# Designing a nanobody against Aq_178

This site on Aq_178, a universal stress protein from Aquifex aeolicus, posed a problem of mixed chemistry. Its helices and loops presented nonpolar side chains among acidic and basic ones, so a binder had to cover greasy surface without burying unpaired charges.

Target sequence: MKVLLVLTDAYSDCEKAITYAVNFSEKLGAELDILAVLEDVYNLERANVTFGLPFPPEIKEESKKRIERRLREVWEKLTGSTEIPGVEYRIGPLSEEVKKFVEGKGYELVVWACYPSAYLCKVIDGLNLASLIVK

Starting nanobody (VHH): AVQLQASGGGFVQPGGSLRLSCAASGFLNSDSFIGWFRQAPGKEREFVSYIKWGSDITYYEDSVKGRFTISRDNSKNTVYLQMNSLRAEDTATYYCAAINIDIEDDEVDDYWGQGTQVTVSS

Structure prediction before any mutation:
Amino acid sequence: MKVLLVLTDAYSDCEKAITYAVNFSEKLGAELDILAVLEDVYNLERANVTFGLPFPPEIKEESKKRIERRLREVWEKLTGSTEIPGVEYRIGPLSEEVKKFVEGKGYELVVWACYPSAYLCKVIDGLNLASLIVK
Amino acid sequence: AVQLQASGGGFVQPGGSLRLSCAASGFLNSDSFIGWFRQAPGKEREFVSYIKWGSDITYYEDSVKGRFTISRDNSKNTVYLQMNSLRAEDTATYYCAAINIDIEDDEVDDYWGQGTQVTVSS
Repeated sequence: MKVLLVLTDAYSDCEKAITYAVNFSEKLGAELDILAVLEDVYNLERANVTFGLPFPPEIKEESKKRIERRLREVWEKLTGSTEIPGVEYRIGPLSEEVKKFVEGKGYELVVWACYPSAYLCKVIDGLNLASLIVK
Repeated sequence: AVQLQASGGGFVQPGGSLRLSCAASGFLNSDSFIGWFRQAPGKEREFVSYIKWGSDITYYEDSVKGRFTISRDNSKNTVYLQMNSLRAEDTATYYCAAINIDIEDDEVDDYWGQGTQVTVSS
């Protein structure tokens, strides 16, 4: 059984969502993968291309470091270890990147970290997978 | 439409401090970025800092890290830039901007305030 935790740089991560993903994977004996979609990086890149706004050269690395720091904090609280699963990163629109990422990989559950519910309705409809929205 | 009013510029000696304010009127969604940009005479406009409206996610240009702090006050619909340890090279017109992102349409719109002058000289 495979479970996917989907994170973003666009919203503050929800410790609750990460906690549920870890706990469900443990209880189900499931493999947990982590995908981070860097929506803010994508949107700032678009602003640079569209309006000529400066694109901060370190924004991608800073976004990754922030996401991984938060994951390690939650992992330490839950397990006593800062060892986290590898994080896969994608830059692009959430629905497109998640759909491409899950294709052919055998995921049975997707856990969404603190996304606005209205935004997720369209994304979830396109996936044909069970979703858990944690607020 | 969003309207932005930047204020708080002035003259200061090197090592001094200033706090810029950016008051927003109109609607800002949680996906918006509000940030500061600056332009010195004869130079291109450069990014200084931004904050995401719906959270405390912030980014800083390298030359201002540790000296400048961006923050927001949701009750006043206002973003602040606290500038400490000011240097002559910080002299510029500072612009506040809101970058509104329509996630559904993959569109990016920007709104700019009038500039406020910051002058750092001995």

Every structure and binding outcome here came from computation, not measurement. Numbering is sequential along each chain, and mutations always refer to the binder.

In the starting model, CDR3 lay against target N43, R46, A47, F51 and L53 and extended to Y119 and K122. CDR2 met the target's A10–Y11 loop and the helix bearing I59 and R66, while framework aromatics covered target L53, P54 and P56.

## CDR3 contacts from target Y119 to F51

The first candidate, I103Y, replaced an isoleucine resting on target Y119. With it engineered in, the target was predicted to find the binder an essentially unchanged partner. The tyrosine kept that contact, reached target E39 and hydrogen-bonded to D40, perhaps only repaying the cost of taking water from those acids. It was not kept.

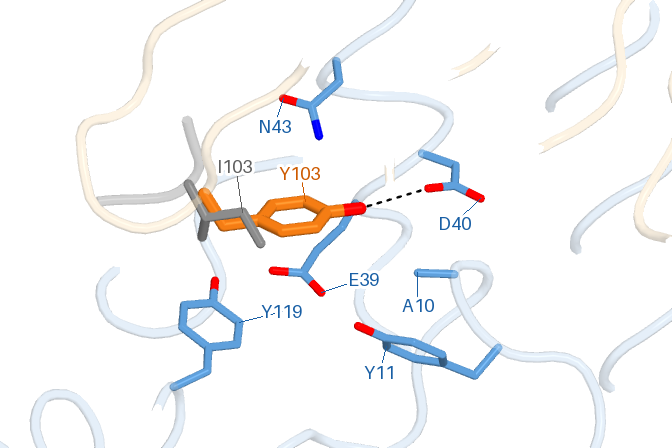
I103Y near target E39, D40 and Y119, with the old side chain gray, the new one orange and target residues blue. Each close-up shows one of several predicted models, with close polar atoms joined by dashes; the text counts only contacts that most of the models share.

D110V removed an aspartate lying against target F51. Under this variant, the modelled interaction was largely unaffected. No reliable pose emerged to explain why, and the starting design remained the current lead.

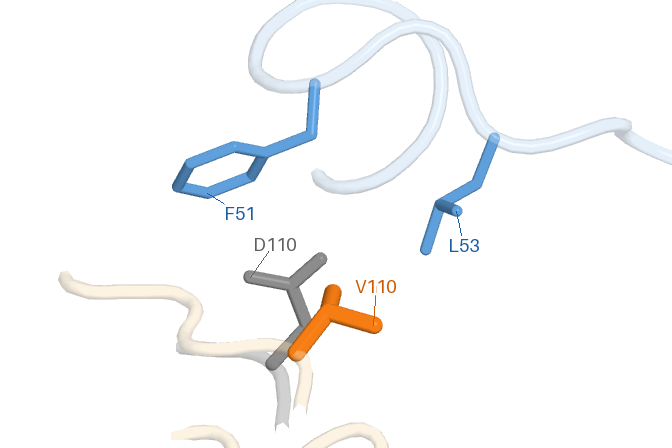
D110V beside target F51 and L53.

D106K reversed the charge of a residue that held target R46 through a salt bridge and a backbone hydrogen bond. Adding it made predicted binding little different, and it was set aside. The pose was uncertain, but the result suggested that the salt bridge was dispensable.

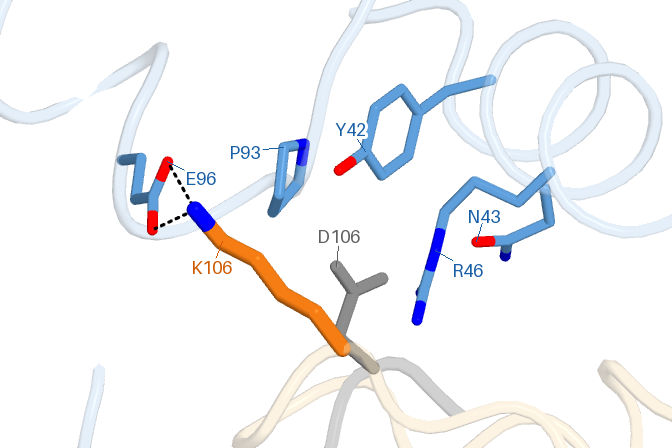
D106K with target R46, P93 and E96.

F33Y+I99A+I103Y+D110L changed residues touching target D40, L53, Y119 and F51, respectively. The computed verdict was probably reduced binding, and the set was dropped. With no dependable structure, the cause stayed unclear, although I103Y alone had been neutral.

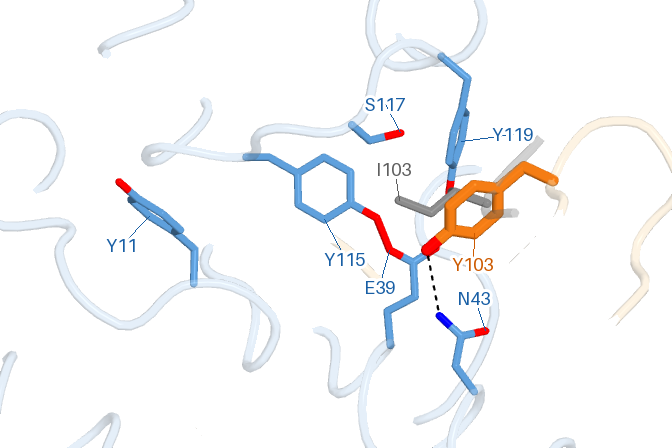
I103Y, one mutation of this set, near target Y11, E39 and Y119.

D110F returned to the aspartate beside target F51. With this mutation, the binder's modelled hold tightened, and the candidate became the current lead. The phenylalanine contacted both target F51 and L53. A ring spanning the two probably buried more nonpolar surface than the shorter valine could.

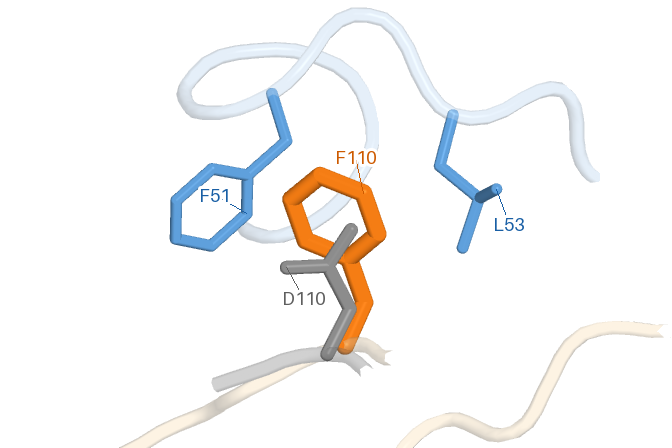
D110F beside target F51 and L53.

## Around the target helix from D40 to F51

F33W+D106K+F110M altered the binder's contacts with target D40 and L44, with R46, and with F51 and L53, respectively. The combination pushed predicted binding slightly downward and was not kept. The tryptophan and methionine retained their predecessors' partners, while the lysine traded the salt bridge with target R46 for one with E96. Packing lost elsewhere, on target A10, L53 and P54, may have contributed, but no mutation could be singled out.

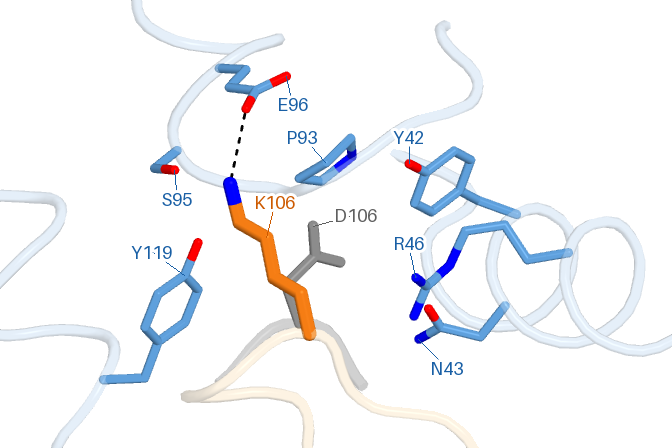
D106K, one mutation of this set, among target R46, P93 and E96.

In S55Y+I99Y+E104D+V108W, the serine had no steady partner and the glutamate only grazed target Y119 and K122. The isoleucine touched target A47 and L53, and the valine R46 and A47. The target was expected to find this a similar partner, so the current lead stayed. Binder Y55 reached target Y11, binder Y99 added target F51, and binder W108 lay on target N43 and R46. Other binder residues lost contacts with target A10, N43 and R46, possibly cancelling those gains.

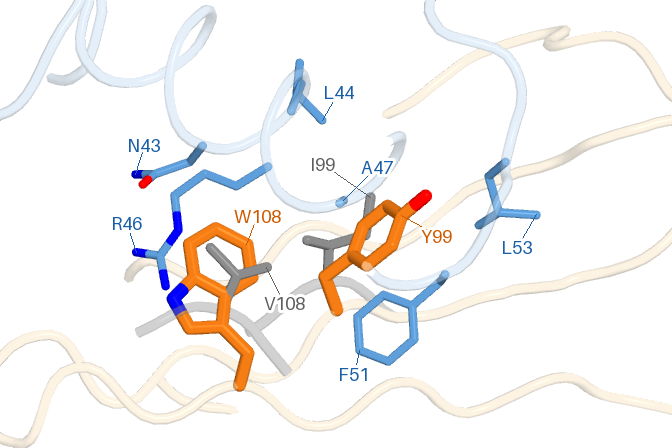
V108W and I99Y along target N43, R46, A47, F51 and L53.

A97I enlarged a CDR3 residue that had no consistent target contact. The computed interaction was about the same under this variant, and the alanine stayed. The isoleucine reached target L53, which may already have been adequately covered by binder I99, F110 and W112.

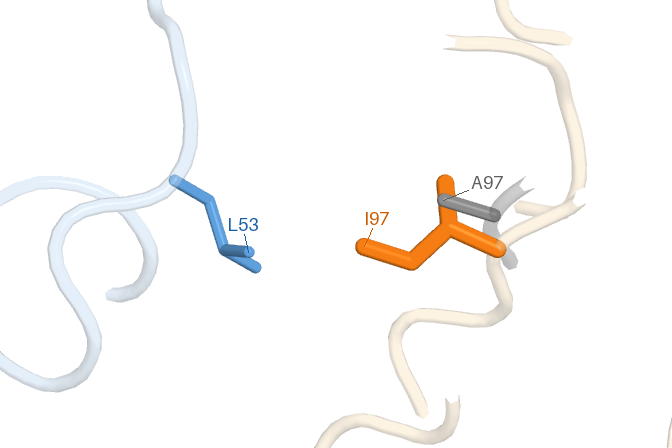
A97I next to target L53.

## CDR2 and the target's P54–S63 stretch

Y50W+Y59F+I101N replaced two CDR2 tyrosines and an isoleucine lying on target N43. Binder Y50 had touched target P56 and hydrogen-bonded to the P54 backbone, while binder Y59 had touched target I59 and hydrogen-bonded to S63. Adding these mutations made predicted binding weaker, and they were discarded. The new rings still made nonpolar contacts, but both hydrogen bonds vanished, and the asparagine scarcely reached target N43. Any of these losses could have been responsible.

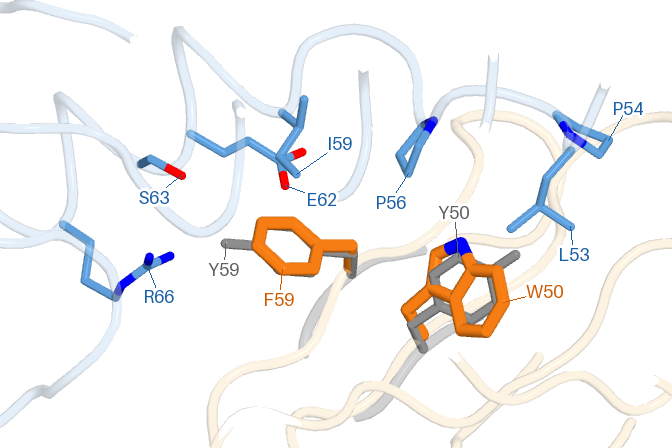
Y59F and Y50W facing target P54, P56, I59 and S63.

## CDR3 along target E39 to L53

I103R+V108L+F110N changed the residues on target Y119, on R46 and A47, and on F51 and L53, respectively. The predicted verdict was improved binding, making this the current lead. The arginine kept its contact with target Y119 and formed salt bridges with E39 and D40. The leucine spread across target N43, R46, A47 and F51, and the asparagine still touched F51 and L53. Charge pairing and fuller packing were both plausible causes, though neither was isolated.

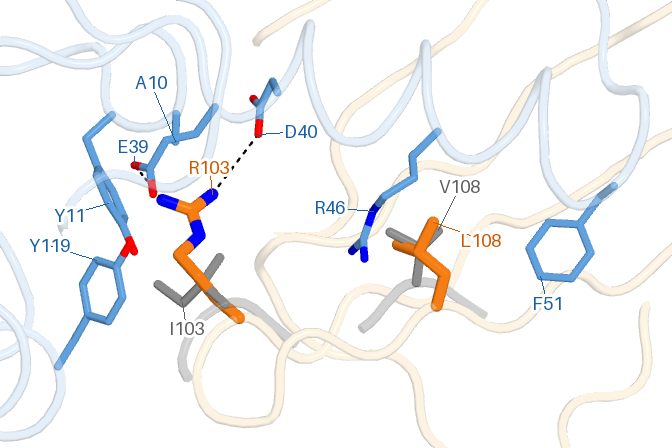
I103R and V108L with target E39, D40, R46, F51 and Y119.

L108Q put an amide in place of the leucine covering target N43, R46, A47 and F51. With it, the modelled hold loosened, so the leucine was retained. The glutamine hydrogen-bonded to the target's N43 backbone but lost F51, suggesting that nonpolar coverage was worth more here than an added polar bond.

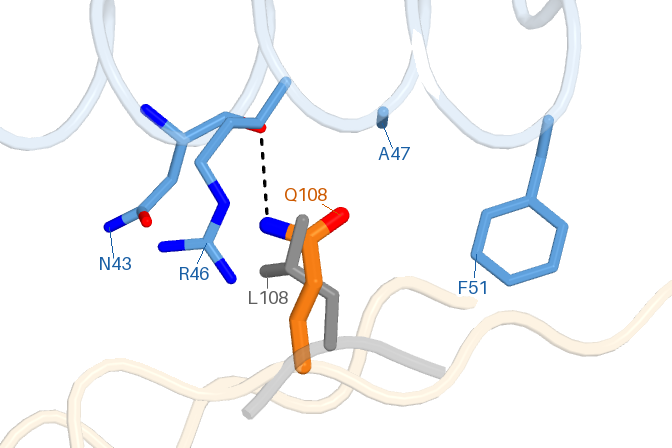
L108Q against target N43, R46, A47 and F51.

I99V+I101V+D106N shortened two isoleucines, one on target A47 and L53 and one on N43, and neutralized the aspartate paired with target R46. Basically, this moved predicted binding nowhere, and the current lead stood. Binder V99 lost target L53, and binder V101 only brushed target N43. The asparagine hydrogen-bonded to target R46, perhaps compensating for the missing salt bridge.

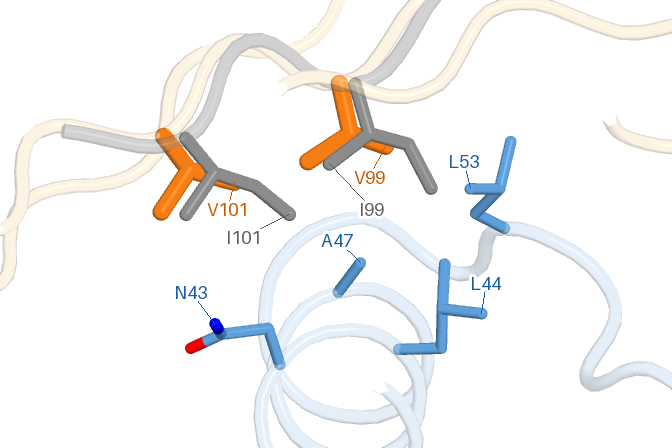
I99V and I101V near target N43, L44, A47 and L53.

I99W placed a much larger side chain where the isoleucine met target A47 and L53. The target was predicted to find this binder a looser partner, and the mutation was dropped. The tryptophan touched target L44 and L53 but left A47, while CDR2 and framework contacts shifted. Its bulk may have disturbed the binder's seating, although tyrosine had been tolerated in an earlier combination.

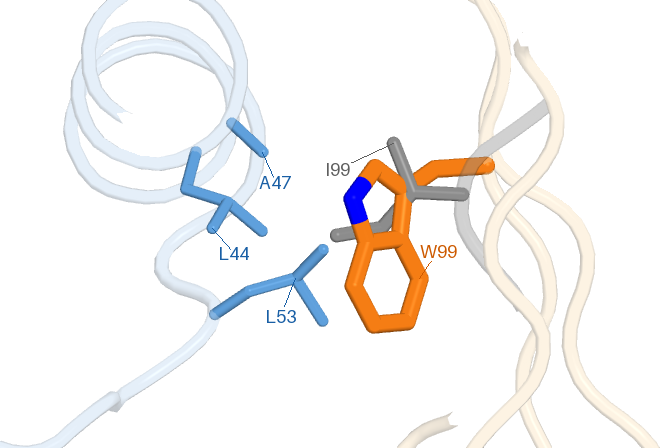
I99W among target L44, A47 and L53.

N110D restored the original aspartate in place of the asparagine touching target F51 and L53. Under this variant, the computed interaction was disfavoured, so the asparagine stayed. The aspartate contacted only target F51. Because the two side chains are similar in size, the likely cost was a charge held against nonpolar surface.

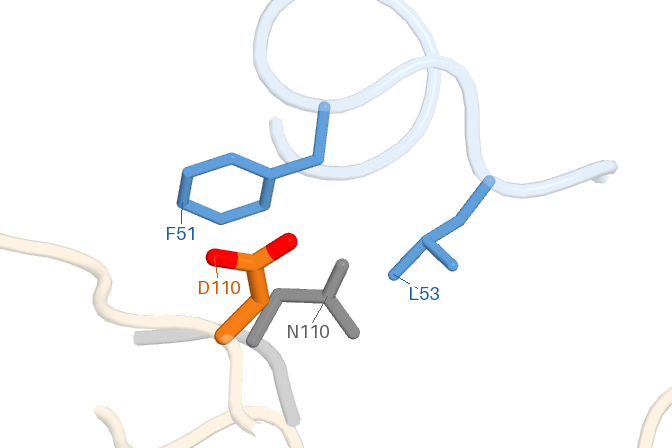
N110D beside target F51 and L53.

L28I+I99V+D106N+E107R changed a CDR1 leucine with no stable contact, the isoleucine on target A47 and L53, the aspartate paired with target R46, and a glutamate that skimmed that same arginine. Adding the set made predicted binding tighter, and it became the current lead. The valine sat on target L44 and A47, and the asparagine hydrogen-bonded to target R46. Binder I28 and R107 gained no contacts, so the structure did not clearly explain the improvement. I99V+D106N had been neutral alongside I101V, which pointed to keeping binder I101, or to an indirect effect of L28I or E107R.

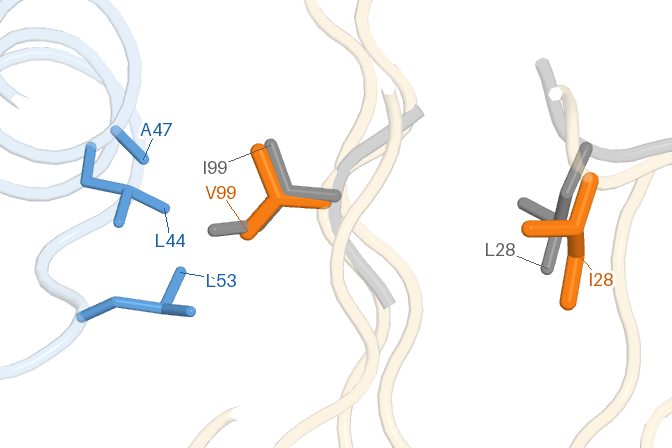
I99V and L28I, shown with target L44, A47 and L53.

## The whole interface

The best design overall carried L28I+I99V+I103R+D106N+E107R+V108L+D110N relative to the start. Its predicted binding was far better than the starting nanobody's, and its interface was modelled with moderate confidence.

Final sequence: AVQLQASGGGFVQPGGSLRLSCAASGFINSDSFIGWFRQAPGKEREFVSYIKWGSDITYYEDSVKGRFTISRDNSKNTVYLQMNSLRAEDTATYYCAAVNIDREDNRLDNYWGQGTQVTVSS

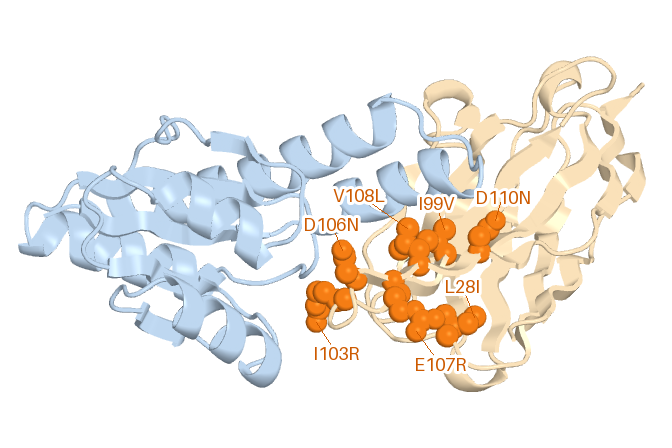
The final complex, with the target pale blue, the binder pale orange and side chains that differ from the start as orange spheres.

The predictions favoured uncharged, well-fitted CDR3 side chains over target A47, F51 and L53. At binder position 108, leucine beat glutamine. At 110, phenylalanine and asparagine each beat aspartate and reached both target F51 and L53, whereas valine brought no gain. Binder position 99 suited isoleucine or valine, and isoleucine at 101 maintained contact with target N43.

The polar positions were less settled. Binder R103 arrived in an improved combination, but in the final model it hydrogen-bonded to target Y11 and lay on Y119 without its earlier salt bridges. Binder position 106 did not need a negative charge to engage target R46. Outside CDR3, the favoured designs kept binder Y50 and Y59, along with the untested framework aromatics F37, F47 and W112 over the target's L53–I59 stretch.

The predictions argued against aspartate at binder position 110, glutamine at 108, tryptophan at 99, and replacing both of those CDR2 tyrosines together with I101. Extra contacts alone, as with I103Y or A97I, did not improve predicted binding.